Target, the uncharacterized protein ORF116 of Acidianus filamentous virus 1: MGSYLLNGFSPAMLASGHSVVFFNQIPDVMLCGALTSDELVNAIGHKSTINLINRICQTNLKENRIQVMLQDGDEAFIVVVTERLEEGKVLSDEEITKMFEDGKIKIYYARVHSVV

Starting binder, a nanobody (VHH): QVQLVESGGGLVQPGGSLRLSCAASGFTFSDHGMTWVRQAPGKGPEWIAVISKDGRTWRTDSTKGRFTISRDNAKNTLYLQMTSLKPEDTALYYCAKMTFPLNLLKYRGPGTQVTVSS

Predicted starting complex, target first:
Amino acid sequence: MGSYLLNGFSPAMLASGHSVVFFNQIPDVMLCGALTSDELVNAIGHKSTINLINRICQTNLKENRIQVMLQDGDEAFIVVVTERLEEGKVLSDEEITKMFEDGKIKIYYARVHSVV
Amino acid sequence: QVQLVESGGGLVQPGGSLRLSCAASGFTFSDHGMTWVRQAPGKGPEWIAVISKDGRTWRTDSTKGRFTISRDNAKNTLYLQMTSLKPEDTALYYCAKMTFPLNLLKYRGPGTQVTVSS
């Protein structure tokens, strides 16, 4: 079973055509805790999203554009940013808090269950 | 067999302080991130704070900096220092070992009750 960090979800990522995915919105503290695991595979290729996560969680992730196929029992932490971020801009703590409050950053936890 | 046992809860006046402890055994404590979670009656669990194996910490904004997570790897113990306690902090507090897939119910303690009342 694998654990992934994603910046989006598409049904095309499911290895089985017969899958159920449960999504739960989670707080940033759970994402930041998940990033402490050596088992979590980063698959976010968007540099702006990586920079945002590194700011929120005080981490040193690098963008990693890879294809992910989610198998039965896999989990994913999905960071969704709906506002275009200026390249190179460093957001303040207050700006990040406001983006969460305005729904411009949302974090989801997903579990994949493949139906045989 | 992972064991986690919380202590330090109790009845406290508003504005008071408590230090919660979590004694860990049955695994290599220093190799794992740890978390504190609270659950008030009739509410879902709330993640309070996380500490990584290398000592980095994250905490929920809802406590406004009043709670500090720490660890002592030599004693296999996790701590939560709570200050300026408010009635809304009343809950069962439990520690958990971070796992993947994420399943806090598998590796958690029974919890310690914190009650903040005048």

Residues are numbered sequentially along each chain, not by an antibody scheme. The binder's CDR2 loop lies against a helical surface that includes target Val29, Cys32, Gly33, Thr36 and Cys57, while framework Trp47 covers target Met30. The CDR3 loop reaches toward strands bearing target Phe77, Tyr109 and Arg111. Every structure, gain, loss and tie described here is computed rather than measured.

Is the p.Leu102Glu variant predicted to bind less or more avidly than the starting binder?

Result: More avidly. In CDR3, Leu102 rests on target Phe77 and Tyr109 and makes a backbone hydrogen bond to target Glu75. With glutamate the pose shifts: the residue lies against target Phe22 and Arg111 and hydrogen-bonds to target His113 and, through its backbone, Asn24. The new placement may be what helps, although binder Lys53 loses its salt bridge to target Asp38. This variant becomes the best design so far.

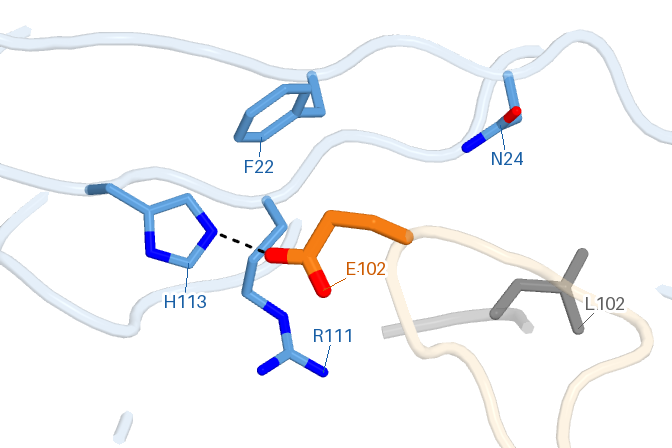
The p.Leu102Glu site, with the old binder laid onto the new pose, shows the old side chain in gray, the new in orange, and target Phe22, Asn24, Arg111 and His113 in blue. Dashes in these pictures mark polar contacts in a single prediction; the discussion ignores those that don't recur across predictions.

Is p.Phe100Tyr a gain, a loss or neutral for predicted binding?

Result: A large loss. Binder Phe100 sits among target Met30, Ala34, Phe77 and Tyr109, whereas tyrosine touches only target Tyr109 and Arg111. In this version of CDR3, the added hydroxyl seems to displace the ring from its hydrophobic patch. The mutation is dropped.

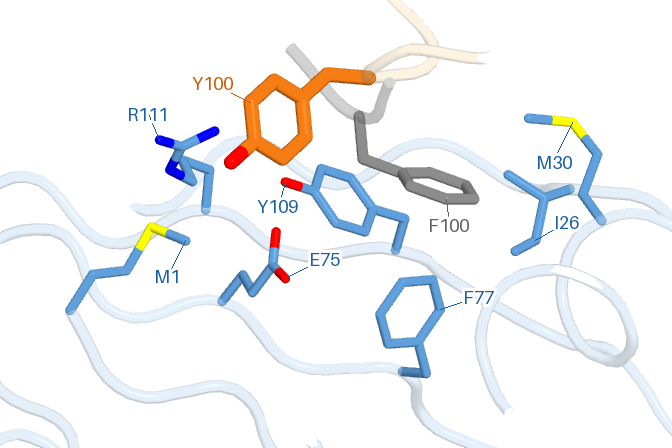
The p.Phe100Tyr site is shown with target residues including Met30, Phe77, Tyr109 and Arg111.

Suppose p.Val50Leu is introduced. What happens to binding?

Result: It is predicted to weaken sharply. Val50 in CDR2 touches target Val29 and Met30. The leucine variant cannot be placed reliably on the target, so crowding by the longer side chain is only a guess. Valine stays.

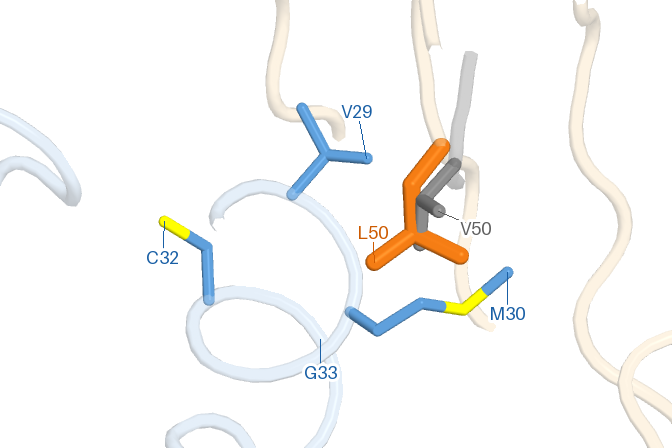
The p.Val50Leu site appears beside target Val29, Met30, Cys32 and Gly33.

Does p.Arg59Ile weaken the interaction?

Result: Yes, the modelled interaction weakens. Either side chain at this CDR2 position only grazes target Val29, so direct contacts do not explain the outcome. Elsewhere, binder Thr60 and Pro101 gain contacts while Trp58, Met98 and Phe100 each lose some packing. Arginine is retained.

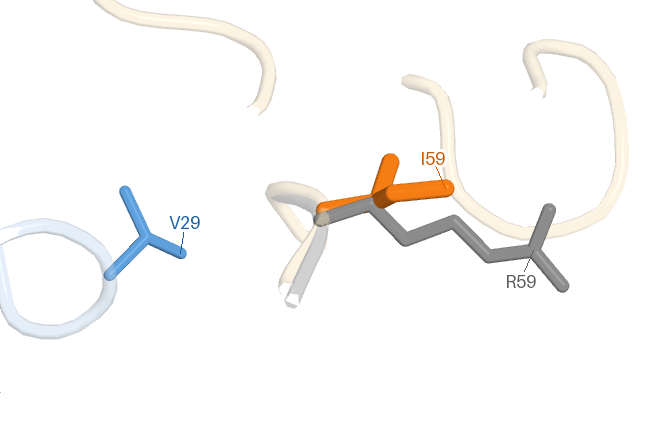
The p.Arg59Ile site is shown with target Val29.

How does binding shift if the binder takes on p.Phe100Trp?

Result: It is expected to weaken. Tryptophan keeps the phenylalanine's partners, adding target Ile26 and a backbone hydrogen bond to target Arg111. However, binder Trp58 loses its packing and hydrogen bond with target Cys57. Fitting the larger ring into CDR3 may come at CDR2's expense, and the mutation is set aside.

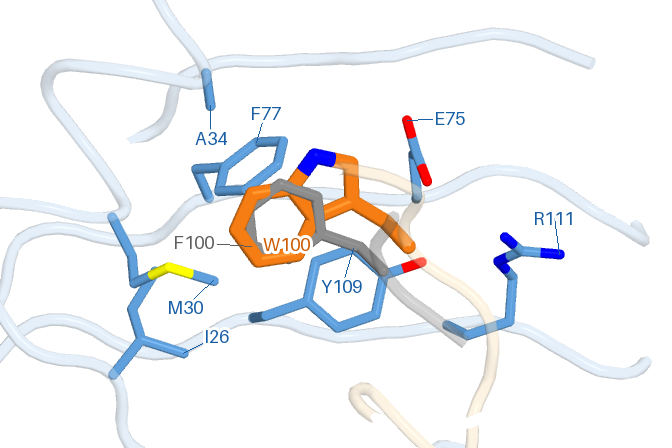
The p.Phe100Trp site appears among target residues including Ile26, Met30, Phe77 and Tyr109.

How does p.Phe100Leu compare with the best design so far?

Result: It is predicted to fall far short. No dependable pose emerges to compare with that of binder Phe100. Leucine is hydrophobic too, but may lack the broad, flat face needed to span target Met30, Phe77 and Tyr109. Phenylalanine stays.

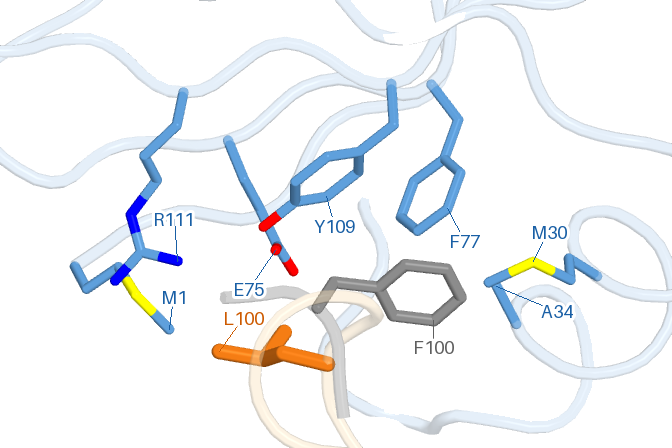
The p.Phe100Leu site is drawn with target residues including Met30, Ala34, Phe77 and Tyr109.

Is the p.His32Asn/p.Met98Phe/p.Glu102Asp variant expected to bind less or more avidly?

Result: Less avidly. Position 32 in CDR1 has no lasting target contact either way, and Phe98 in CDR3 covers target Met30 and Gly33 as methionine does. The shorter Asp102 forms a salt bridge with target Arg111 and touches Tyr109, but leaves target Phe22, Asn24 and His113. Binder Val50 and Phe100 also lose target Met30. No single mutation can be blamed, and none is kept.

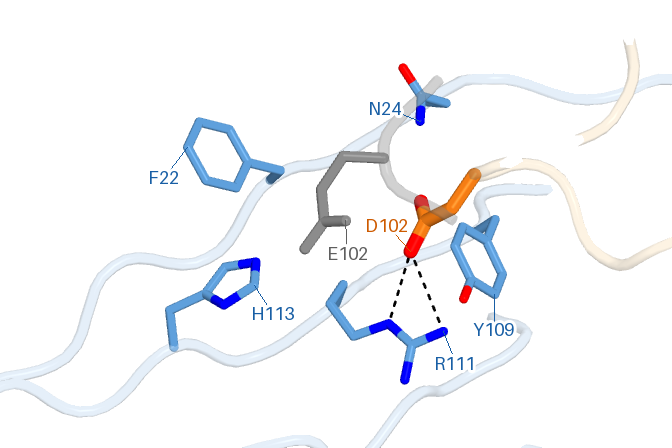
The p.Glu102Asp site is shown with target Phe22, Asn24, Tyr109, Arg111 and His113.

Would you label p.Phe100Tyr/p.Pro101Asp/p.Glu102Leu a gain, a loss or neutral?

Result: A predicted gain. Binder Tyr100 sits among target Ile26, Met30, Phe77 and Tyr109, and its hydroxyl bonds to the Met30 backbone. Binder Asp101 makes a backbone hydrogen bond to target Asn24, which proline only brushes. Binder Leu102 keeps glutamate's contacts with target Phe22 and Asn24.

Since tyrosine alone fares badly, its neighbours appear to matter. Removing the rigid proline may let the loop seat the hydroxyl, but this step cannot apportion credit. All three mutations enter the best design so far.

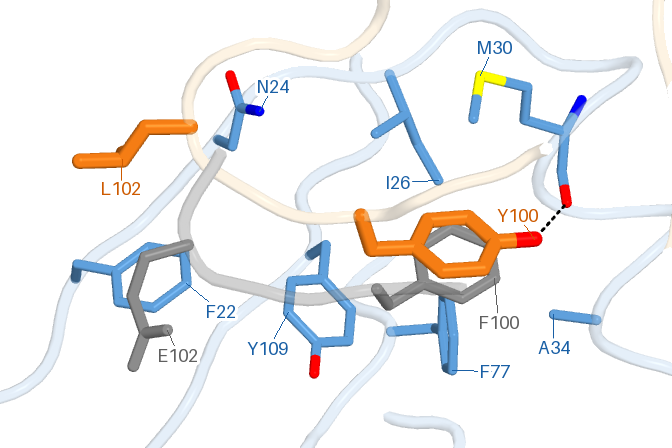
The p.Phe100Tyr and p.Glu102Leu sites appear with target residues including Phe22, Asn24, Met30 and Tyr109.

Suppose the binder now receives p.Leu104Phe. What happens to binding?

Result: It is predicted to weaken. Both side chains at this CDR3 position touch target Asn24, Ile26 and Met30. Binder Ser52 regains target Thr36, but Val50 loses target Met30 and Tyr100 loses target Ile26, suggesting that the bulkier ring disturbs nearby packing. Leucine remains.

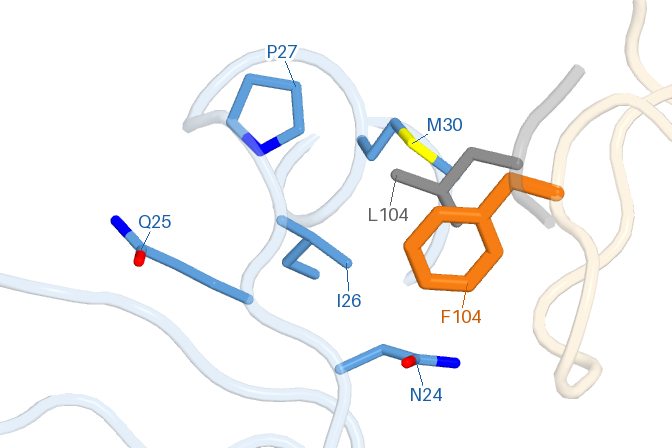
The p.Leu104Phe site is drawn with target residues including Asn24, Ile26 and Met30.

Does p.Met98Trp weaken the interaction?

Result: Yes, computed binding drops steeply. Tryptophan keeps methionine's contact with target Met30 and adds target Gly33. Yet binder Val50 and Leu104 both lose Met30, and Leu104 also loses target Asn24. The rigid ring may wedge apart surfaces that flexible methionine lets meet. It is not carried forward.

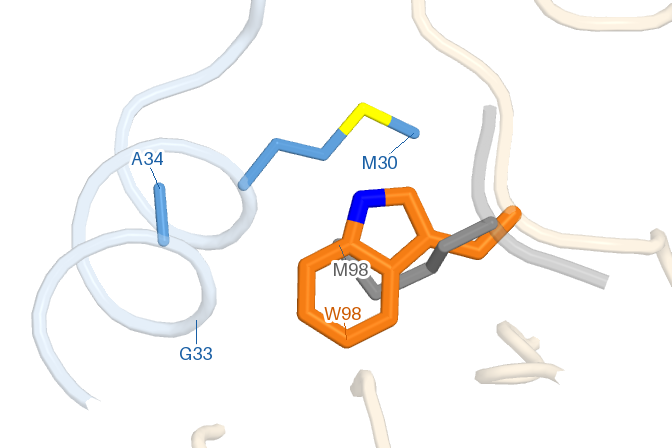
The p.Met98Trp site appears beside target Met30, Gly33 and Ala34.

How does binding shift if p.Val50Leu is made alongside the revised CDR3?

Result: It is expected to weaken greatly. Leucine keeps valine's partners, target Val29 and Met30, and reaches target Gly33. Despite some new contacts elsewhere, binder Trp58, Met98 and Tyr100 lose target Gly33, Met30 and Ile26, respectively. Poor results in both backgrounds suggest that space here is tight, and valine stays.

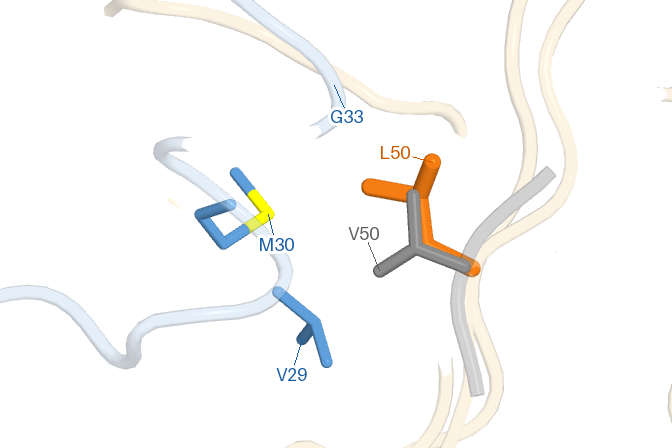
The p.Val50Leu site is shown with target Val29, Met30 and Gly33.

How does p.Thr99Val measure up against the best design so far?

Result: It is predicted to do better. Swapping a hydroxyl for a methyl preserves the shape of this CDR3 residue, which still only skims target Met30. The effect seems indirect, perhaps through loop conformation: binder Tyr100 gains backbone hydrogen bonds to target Tyr109 and Arg111, and binder Asp101 gains a salt bridge to that arginine. These may outweigh some packing lost by binder Val50, Tyr100 and Leu104. The mutation is carried forward.

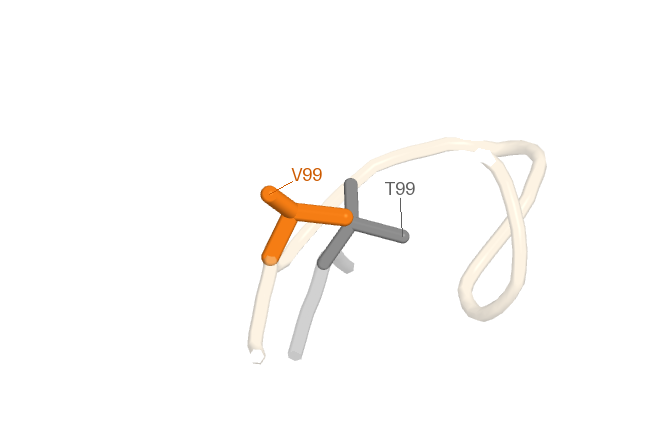
The p.Thr99Val site is shown, with no target residue near enough to draw.

Is the p.Leu104Tyr variant modelled to bind less or more avidly?

Result: Far less avidly. Binder Leu104 rests on hydrophobic target Ile26, whereas tyrosine lies against target Asn24. Binder Tyr100 and Asp101 both lose their bonds to target Arg111. As with phenylalanine, an aromatic ring here appears to unsettle its neighbours, so leucine is kept.

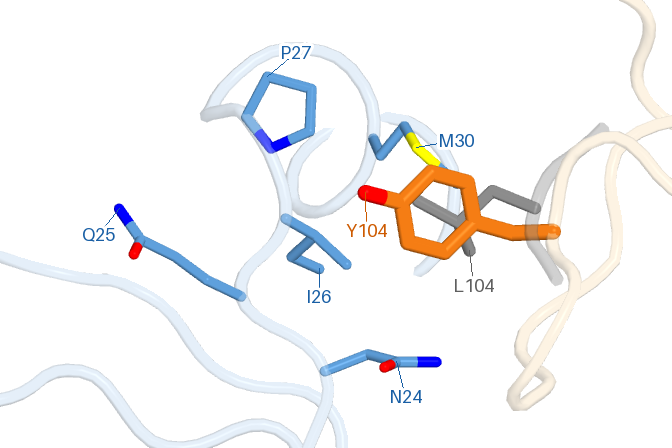
The p.Leu104Tyr site appears with target residues including Asn24, Ile26 and Met30.

Does p.Arg59Leu count as a gain, a loss or neutral for predicted binding?

Result: Neutral. Leucine, like arginine, hardly reaches target Val29. Binder Tyr100 loses its backbone hydrogen bond to target Tyr109 at no evident cost. The best design so far is unchanged.

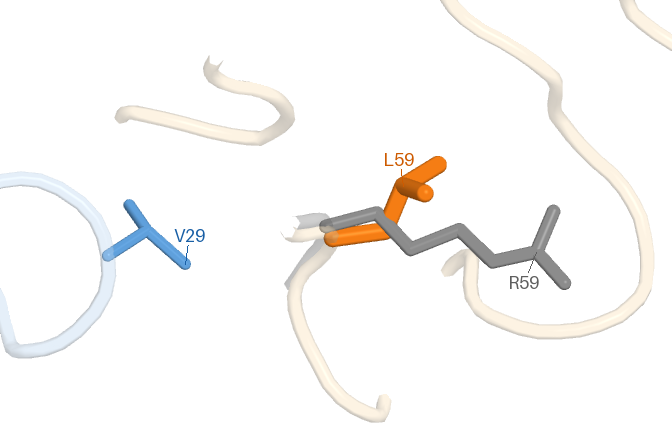
The p.Arg59Leu site is drawn beside target Val29.

Suppose p.Ser52Thr/p.Arg56His/p.Met98Val is introduced. What happens to binding?

Result: It is predicted to weaken severely. In CDR2, Thr52 touches target Gly33 instead of Thr36, and His56 lacks arginine's hydrogen bond to the backbone of target Gln58. In CDR3, Val98 scarcely reaches target Met30, while Tyr100 loses target Ala34 and its hydrogen bond to target Tyr109. Shorter reach may contribute, but this step isolates no mutation, and all are dropped.

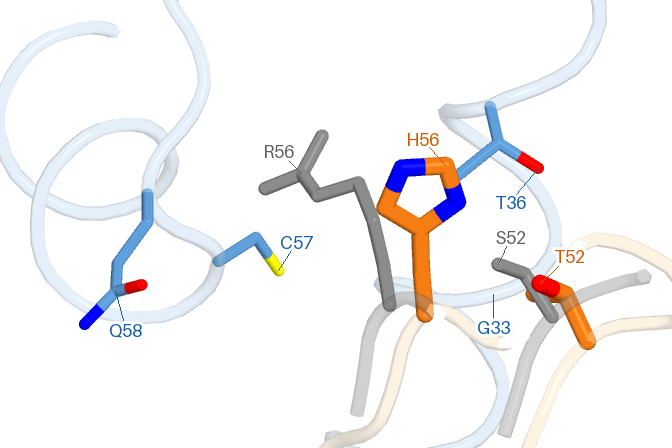
The p.Ser52Thr and p.Arg56His sites appear with target Gly33, Thr36, Cys57 and Gln58.

The best design overall: QVQLVESGGGLVQPGGSLRLSCAASGFTFSDHGMTWVRQAPGKGPEWIAVISKDGRTWRTDSTKGRFTISRDNAKNTLYLQMTSLKPEDTALYYCAKMVYDLNLLKYRGPGTQVTVSS

It differs from the start by p.Thr99Val/p.Phe100Tyr/p.Pro101Asp, with position 102 back at leucine. Its predicted binding is far better than the starting binder's, and its interface is modelled with confidence.

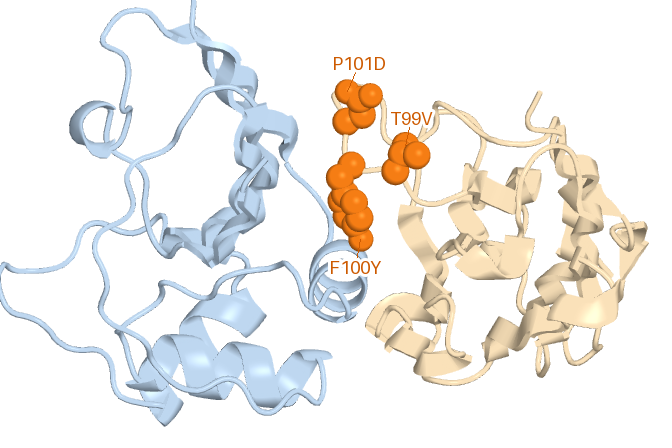
The whole final complex shows the target in pale blue, the binder in pale orange, and side chains that differ from the start as orange spheres.

Against the target's helices, the predictions favor close hydrophobic packing: binder Trp47 and flexible Met98 on target Met30, compact Val50 on target Val29, and Trp58 spanning target Val29, Cys32, Gly33, Thr36 and Cys57. Alongside them, the binder's small Ser52 meets target Thr36 and its long Arg56 reaches the backbone of target Gln58.

Toward the strands, they favor a single aromatic ring at binder position 100, among target Met30, Ala34, Phe77 and Tyr109. Tyrosine does best when accompanied by nonpolar Val99, acidic Asp101 paired with target Arg111, and Leu102 on target Phe22. The loop's backbone bonds to target Asn24, and aliphatic binder Leu104 covers target Ile26.

In the binder, the predictions disfavor leucine at 50, isoleucine at 59, tryptophan at 98, leucine or tryptophan at 100, tyrosine at 100 beside Pro101 and Glu102, and aromatic rings at 104. On this surface, a larger side chain that gains contacts of its own often costs its neighbours theirs.